# Side-chain replacements in a nanobody against a MerR family regulator

The starting design was a nanobody modeled against a largely helical site on a MerR family regulatory protein from Actinomycetes. All structures and binding outcomes here were computed, not measured.

Target sequence: MGQPDDMLDDENYPAYTMGRAAEIVGCSQDFLRRLGEAKLIDPHRSAGGHRRYSRYQLRLAARAHRMCEQGTDMAAACRIIILEDQLEEALRHNQSDPTH

Starting nanobody: QVQLVESGGGLAKPGGSLRLSCVATGTVEGILIMGWYRQAPGKDRELVAEISGRGKTDYADSVKGRFTISRDDAKNAVYLQMSDLKSEDTAVYYCNIDLVRRRFLLGEKNDYWGQGTRVTVSS

Folding the sequences together gives this model.
């Protein structure tokens, strides 16, 4: 079952600069900073202090940006995403380990 | 679900060319990023080229000017045109697609990888 690609599939690895992340998501860099201030995304800092984003964080930003484009204010969008992710985590734990 | 099938790998001589293809089955809505990665024996997987859902490309420095990524949305395909191949390009090449689903779906994957296609560049 396990293969090298399982070990290398790290969606949390901070591969993307802020500029590239903004381009991929289709948002401004300021939007990404505001998501950090709202505590949706806490990007890694490189040795030079530059923000680095993971694939997972790009998906969070894309979800938030899409909601905001549709008229949801940022605080509400972030809260919804946090709640959705917490629900998924809770359901996964309930299904995978009945003893704990 | 999305399944990815790579093709186009094989043996090439230095200075030669190959064209890799990756075809996705299923609906690939919400593309965040599509790309090609490679892994040489004993090394970590590395990005070769990627293209965003909006069509903007990025390349590893080692392949700039030699490789071109492109996509064909009608065929759900992404391509890697490799030119001026070097022995250092020898690796297994993996296609990757990362999606942002239109709505929250429990248990749905966002990150899809192909099984890989081998490229060997030797004298």
């Amino acid at each position: 079952m396990g293969q090298p690609d399982d070990m290398l599939d790290d969606e949390n690895y901070p591969a993307y600069t802020m500029g590239r992340a903004a381009e991929i998501v289709g948002c401004s860099q300021d939007f990404l900073r505001r998501l950090g201030e709202a505590k949706l995304i806490d990007p890694h800092r490189s040795a030079g202090g530059h923000r680095r984003y993971s694939r997972y964080q790009l998906r969070l930003a894309a979800r938030a940006h899409r909601m905001c484009e549709q008229g949801t204010d940022m605080a509400a969008a972030c809260r919804i995403i946090i709640l959705e992710d917490q629900l998924e985590e809770a359901l996964r734990h309930n299904q995978s380990d009945p003893t704990h | 679900q999305v399944q990815l099938v790579e093709s186009g790998g094989g043996l090439a001589k230095p200075g030669g060319s190959l064209r890799l293809s990756c075809v996705a089955t299923g609906t690939v809505e919400g593309i965040l990023i599509m790309g090609w990665y490679r892994q040489a024996p004993g090394k970590d997987r590395e990005l070769v080229a990627e293209i965003s859902g909006r069509g903007k490309t990025d390349y590893a420095d080692s392949v700039k000017g030699r490789f071109t990524i492109s996509r064909d949305d009608a065929k759900n395909a992404v391509y890697l045109q490799m030119s001026d191949l070097k022995s250092e390009d020898t690796a297994v090449y993996y296609c990757n697609i990362d999606l942002v689903r239109r709505r929250f779906l429990l248990g749905e994957k966002n990150d899809y990888w192909g099984q890989g296609t081998r490229v060997t560049v030797s004298s």

Residues are numbered sequentially along each chain, not by an antibody scheme. The nanobody's CDR1 and CDR2 loops lay around target Tyr16, Arg20, Glu23 and Ile24. CDR3 ran across target Arg55, Arg59 and Arg66 and reached Glu88, while framework residues met target Leu8 and Arg55. Each mutant was made from, and compared with, the best design so far, called the current lead.

1. Glu50Gln altered a CDR2 residue that hydrogen-bonded to target Tyr16 and formed a salt bridge with Arg20. When it was modeled, the complex was greatly destabilized. No reliable pose emerged, possibly because a neutral amide cannot balance the arginine's charge.

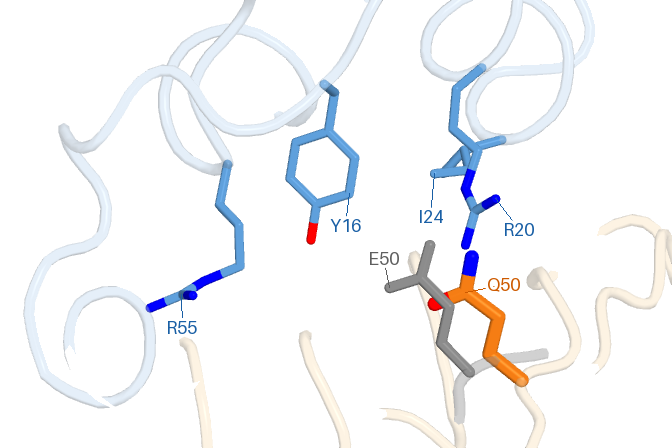
Glu50Gln near target Tyr16, Arg20, Ile24 and Arg55, with the old side chain gray, the new one orange and target residues blue. Only one of the repeated predictions is pictured each time, with dashes for its possible hydrogen bonds; the text goes by what most predictions agree on, which may be fewer bonds.

2. Arg101Asp reversed a CDR3 charge that only grazed target Arg66. It was predicted to be neutral for binding and was not kept. Asp101 formed a salt bridge with Arg66, perhaps offset by contacts lost elsewhere with target Glu23 and Arg59.

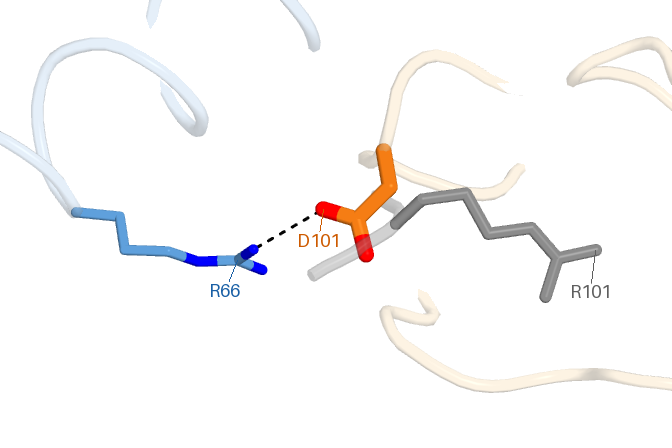
Arg101Asp beside target Arg66.

3. Lys56Gln/Val100Gln changed a CDR2 lysine lying against target Glu23, its backbone hydrogen-bonded to Arg20, and a CDR3 valine resting on target Arg59 and Ala62. With both made, binding was likely to be poorer. The nanobody could not be placed reliably, and either replacement could have been responsible.

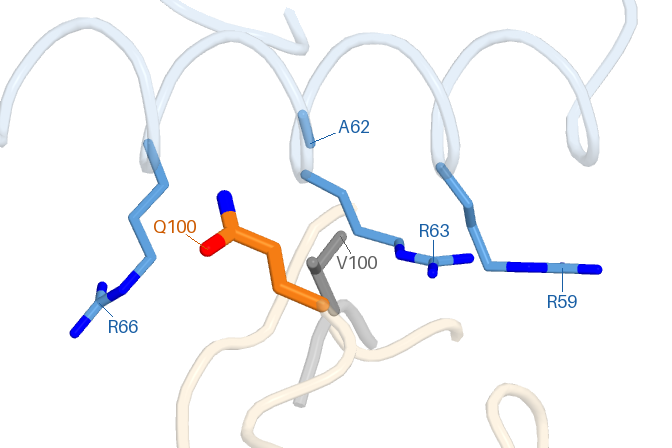
Val100Gln near target Arg59, Ala62, Arg63 and Arg66.

4. Arg102Tyr/Phe104Arg changed two CDR3 residues. Arg102 lay against the like-charged target Arg66 and made a backbone hydrogen bond to it, while Phe104 rested on target Glu88. When the pair was modeled, the complex was stabilized, making this the current lead. Tyr102 packed against target Arg63 and Arg66. Arg104, though close to Arg63, formed salt bridges with target Asp85 and Glu88, and framework contacts increased. Relieved repulsion and new charge pairing may both have helped.

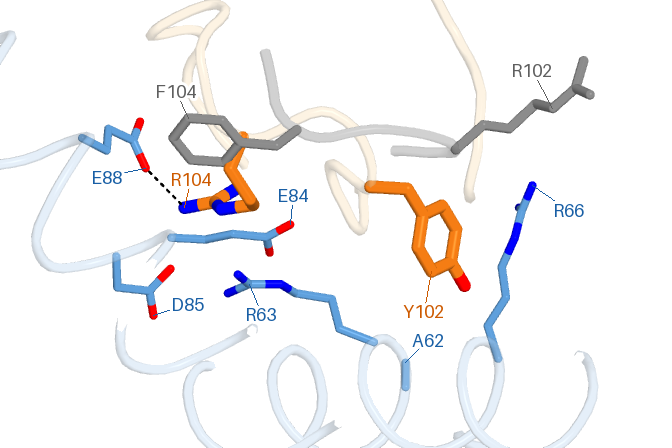
Arg102Tyr/Phe104Arg near target Arg63, Arg66, Asp85 and Glu88.

5. Leu32Ser/Lys56Ile/Asp98Phe/Tyr102Leu spanned all three loops. Leu32 touched target Ile24 and Leu58, Lys56 touched Glu23, Asp98 paired with Arg55 and Arg59, and Tyr102 lay on Arg63 and Arg66. The combination was predicted to be very unfavorable for binding. Ile56 stayed against Glu23, but Ser32 and Leu102 made no lasting contact, and Phe98 touched its arginines without balancing their charge. Several losses probably added up.

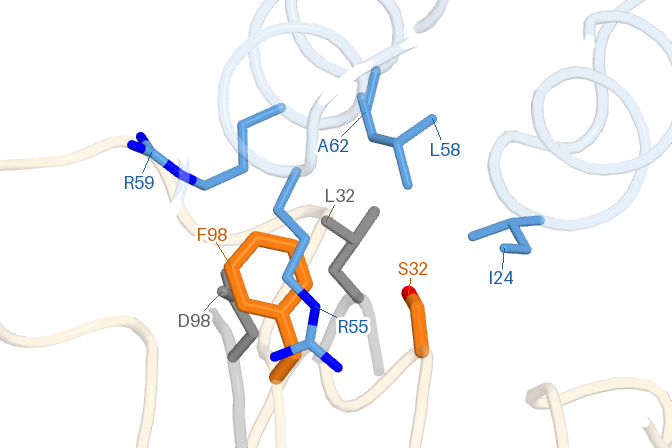
Leu32Ser and Asp98Phe near target Ile24, Arg55, Leu58 and Arg59.

6. Ile33Lys/Glu50Asp/Ser52Phe/Arg54Lys altered CDR1 and CDR2. Ile33 touched target Tyr16, Ile24 and Arg55; Glu50 engaged Tyr16 and Arg20; Ser52 met Glu23 and Ile24; and Arg54 met Val25 and Gly26. With these replacements, binding was likely to be far poorer. No dependable pose was found. A lysine in a partly nonpolar patch and a bulky ring replacing serine were plausible causes.

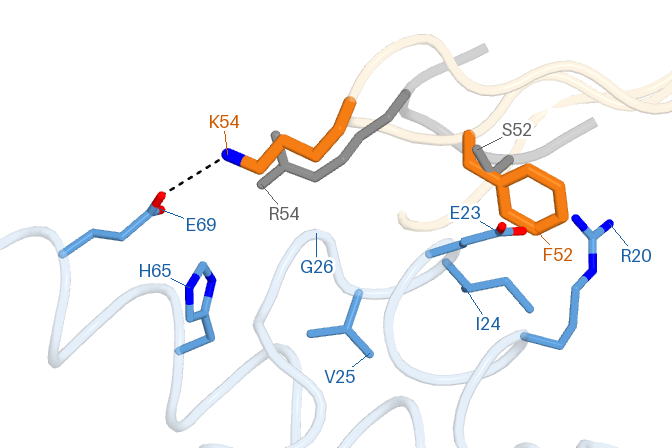
Ser52Phe and Arg54Lys near target Glu23, Ile24, Val25 and Gly26.

7. Leu106Pro changed a CDR3 residue with no persistent target contact in the current lead. When it was modeled, the complex was essentially unaffected, and the lead stood. Proline made no lasting contact either, suggesting that this position contributed little.

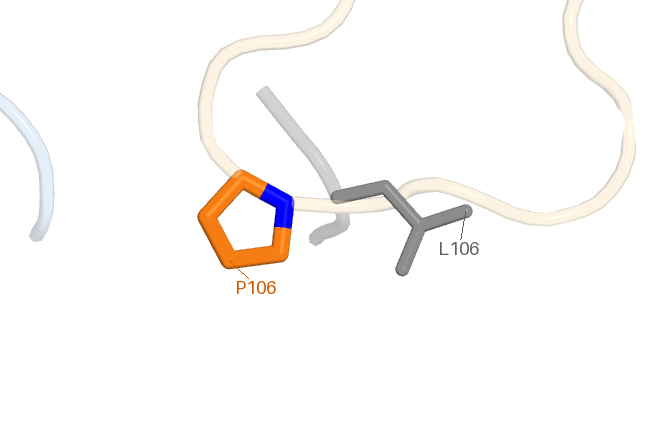
Leu106Pro, with no target residue close enough to draw.

8. Arg54Ser/Asp58Lys/Arg104Tyr/Lys109Gln altered CDR2 and CDR3. Arg54 met target Val25 and Gly26, Asp58 brushed Arg20, Arg104 paired with Asp85 and Glu88, and Lys109 had no steady partner. The set was predicted to be strongly unfavorable for binding. Ser54 hydrogen-bonded to the target's Glu23 backbone, and Tyr104 merely rested on Glu88. Losing the salt bridges and bringing Lys58 near target Arg20 may both have hurt.

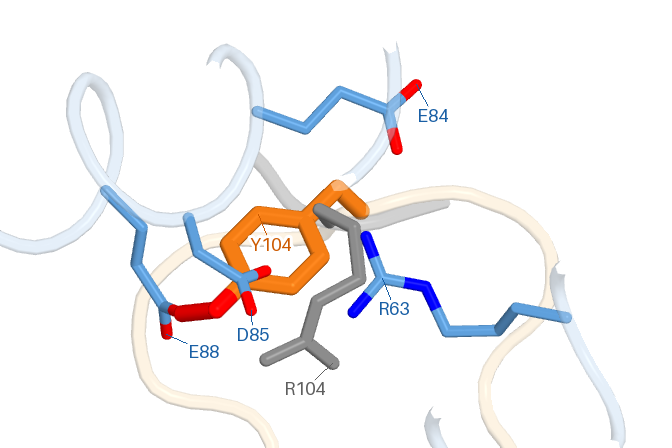
Arg104Tyr near target Arg63, Glu84, Asp85 and Glu88.

9. Leu32Ile changed the CDR1 residue nestled against target Ile24 and Leu58. With this replacement, binding was likely to be much poorer. The model gave no trustworthy pose. Isoleucine is as large and nonpolar as leucine but branches nearer the backbone, so shape probably mattered here.

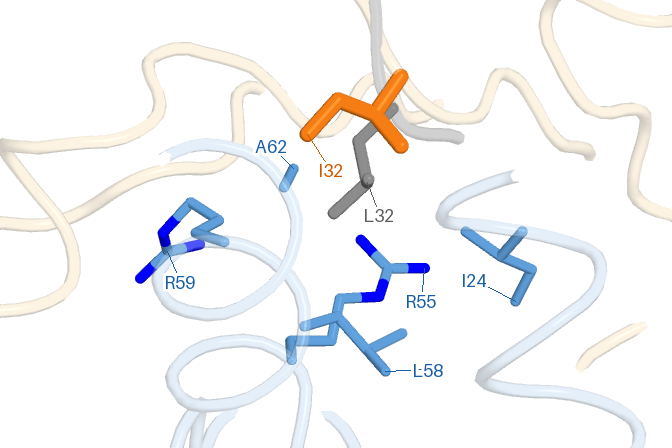
Leu32Ile, laid onto the earlier design's pose, near target Ile24 and Leu58.

10. Tyr102Asp replaced the ring lying on target Arg63 and Arg66. When it was modeled, the complex was destabilized. Asp102 formed a salt bridge with Arg66, but the packing disappeared, as did CDR2 hydrogen bonds to target Tyr16 and Glu23. A broad ring apparently suited these arginines better than a small opposite charge.

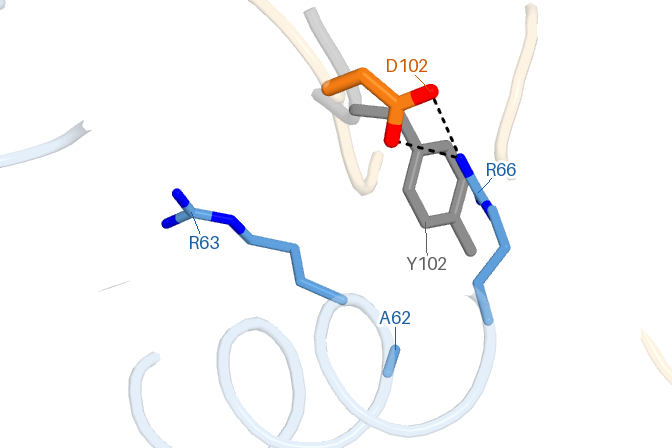
Tyr102Asp near target Ala62, Arg63 and Arg66.

11. Ile33Thr/Asp98Tyr changed the residue touching target Tyr16, Ile24 and Arg55, and the acid paired with target Arg55 and Arg59. The pair was predicted to be highly unfavorable for binding. The pose was left uncertain, and reduced nonpolar contact, lost charge pairing or both could explain the result.

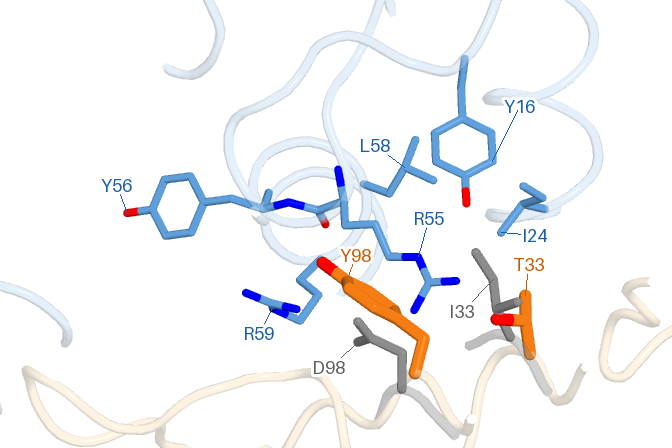
Ile33Thr/Asp98Tyr, laid onto the earlier design's pose, near target Tyr16, Ile24, Arg55 and Arg59.

12. Glu50Trp/Arg104Asp replaced the partners of target Tyr16 and Arg20 and of target Asp85 and Glu88. With both made, binding was likely to be far poorer. No convincing arrangement appeared. Tryptophan could not balance Arg20, and aspartate would probably have repelled the target's acids.

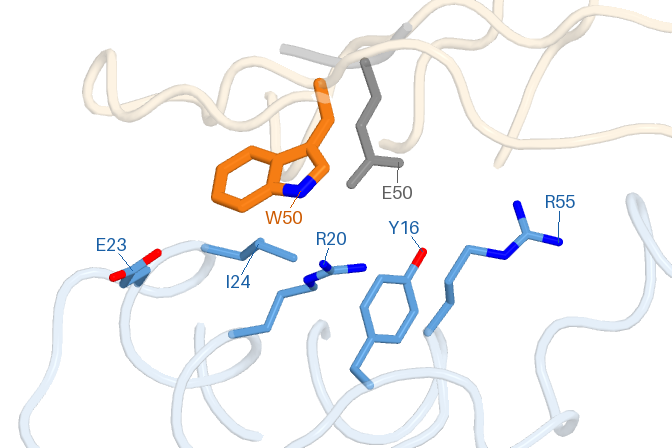
Glu50Trp near target Tyr16, Arg20, Ile24 and Arg55.

13. Asp98Glu/Asp111Glu lengthened two CDR3 acids, both paired with target Arg55, and Asp98 also with Arg59. When they were modeled, the complex was severely destabilized. It had no well-defined pose. Since charge was preserved, side-chain length seemed important at one or both positions.

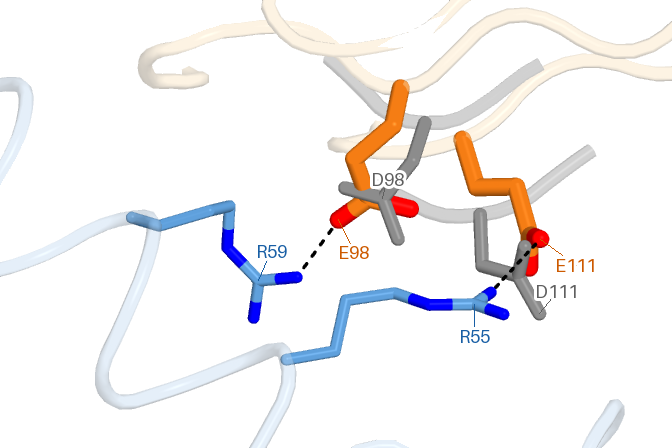
Asp98Glu/Asp111Glu near target Arg55 and Arg59.

14. Ile33Gly/Lys56His/Asn96Asp/Tyr102Ala involved all three loops. Ile33 touched target Tyr16, Ile24 and Arg55; Lys56 touched Glu23; Asn96 hydrogen-bonded to Arg55; and Tyr102 covered Arg63 and Arg66. The mutant was predicted to be very unfavorable for binding. Its placement was unreliable, perhaps because glycine and alanine removed so much packing surface.

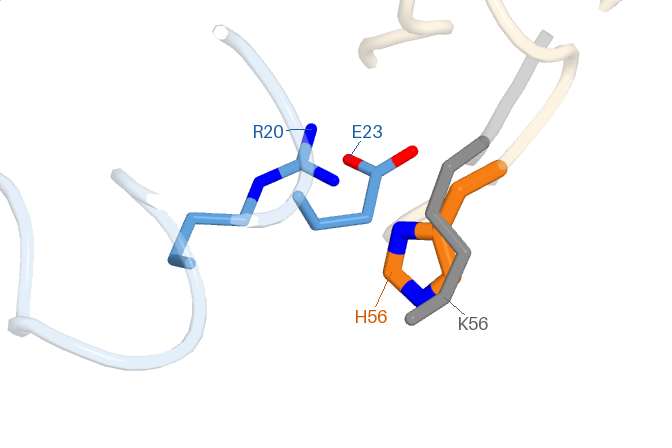
Lys56His, laid onto the earlier design's pose, near target Arg20 and Glu23.

15. Tyr102Thr/Leu105Ser/Lys109Gln/Asn110Asp was confined to CDR3. Tyr102 lay on target Arg63 and Arg66, Asn110 touched Arg59, and the other two had no steady partners. With these changes, binding was likely to be poorer. Asp110 gained a salt bridge with Arg59, but Thr102 hardly reached Arg66, and framework Tyr37 lost its contacts with target Leu8 and Arg55. Those losses may have outweighed the gain.

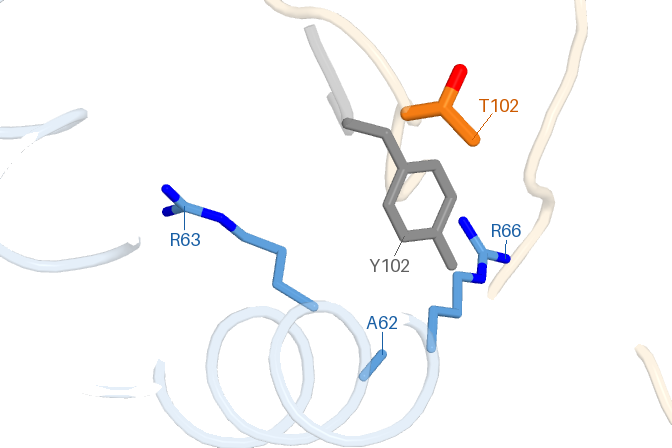
Tyr102Thr near target Ala62, Arg63 and Arg66.

16. Ile33Leu changed the CDR1 residue against target Tyr16, Ile24 and Arg55. When it was modeled, the complex was stabilized, and this mutant became the current lead. Leu33 kept the contacts with Tyr16 and Ile24 but not Arg55, and CDR2 hydrogen bonds to Tyr16 and Glu23 disappeared. The contacts did not explain the gain, though leucine may have fitted more comfortably.

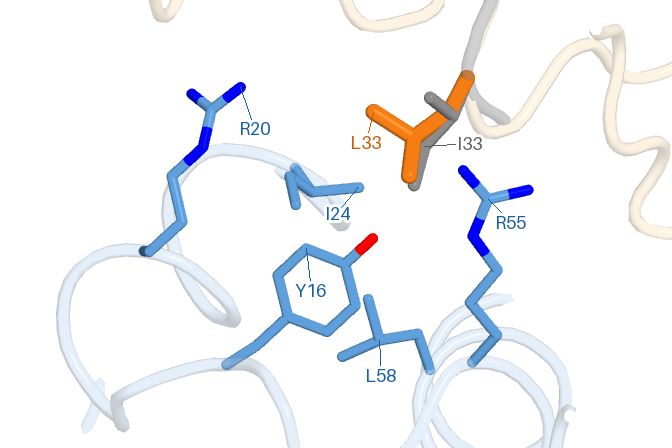
Ile33Leu near target Tyr16, Ile24 and Arg55.

17. Glu50Gln/Arg104Asn neutralized the residues paired with target Arg20 and with target Asp85 and Glu88. The pair was predicted to be strongly unfavorable for binding. Gln50 hydrogen-bonded to target Tyr16, Asn104 only skimmed Glu88, and hydrogen bonds to target Arg55 were lost. Amides apparently could not stand in for the salt bridges.

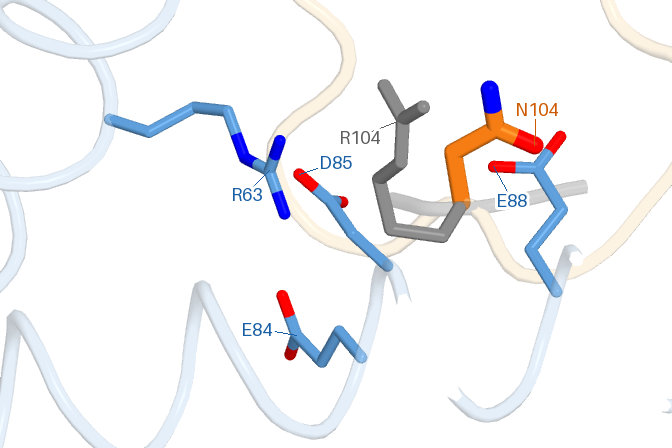
Arg104Asn near target Arg63, Glu84, Asp85 and Glu88.

18. Met34Gln/Glu50Asp/Asp58Ala/Leu105Ser spanned all three loops. Met34 had no steady target contact, Glu50 paired with target Arg20, Asp58 brushed that arginine, and Leu105 grazed target Glu88. With these replacements, binding was likely to be better, and the mutant became the current lead. Asp50 kept the salt bridge and Ala58 packed against Arg20, while Gln34 and Ser105 remained peripheral. A closer fit around Arg20 may have helped, but no replacement could be credited alone. The result also suggested that Glu50Asp was not by itself the problem in mutant 6.

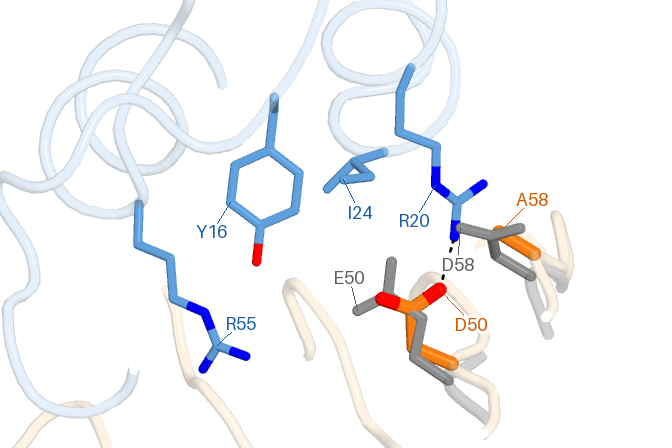
Glu50Asp and Asp58Ala near target Tyr16, Arg20, Ile24 and Arg55.

Mutant 18 was the best design overall, with a confidently modeled interface and far better predicted binding than the starting nanobody. It carried Ile33Leu/Met34Gln/Glu50Asp/Asp58Ala/Arg102Tyr/Phe104Arg/Leu105Ser.

Final nanobody: QVQLVESGGGLAKPGGSLRLSCVATGTVEGILLQGWYRQAPGKDRELVADISGRGKTAYADSVKGRFTISRDDAKNAVYLQMSDLKSEDTAVYYCNIDLVRYRRSLGEKNDYWGQGTRVTVSS

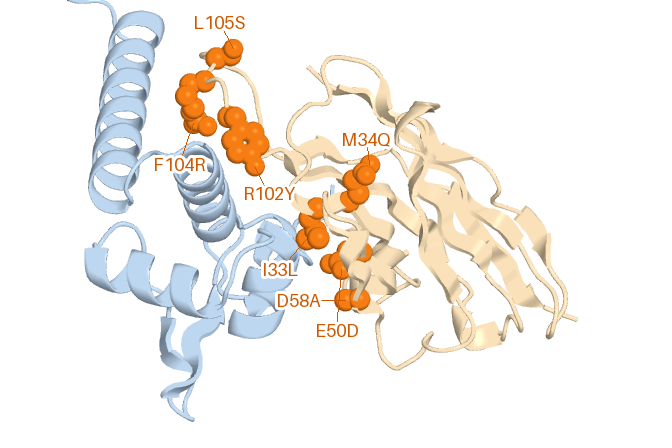
The final complex, with the target pale blue, the nanobody pale orange and side chains that differ from the start as orange spheres.

For this target, the predictions favored leucines at nanobody positions 32 and 33, against the nonpolar patch of target Tyr16, Ile24 and Leu58. They favored an acid at position 50 for target Arg20, with a small alanine at 58 alongside it in the best design. Short aspartates at 98 and 111 suited the target's Arg55 and Arg59 region, supported by hydrogen bonds from nanobody Tyr37 and Asn96 to Arg55. Tyrosine at 102, lying across target Arg63 and Arg66, and arginine at 104, reaching target Glu88, completed the preferred interface.

The predictions argued against isoleucine at 32, neutralizing position 50 and shrinking Tyr102. Mutants that replaced Asp98 or Arg104 also fared badly, although each carried other changes. Positions 101 and 106 tolerated the replacements tried. An added salt bridge was not enough to improve predicted binding when other contacts were lost, so the models favored charge pairing that left the surrounding packing intact.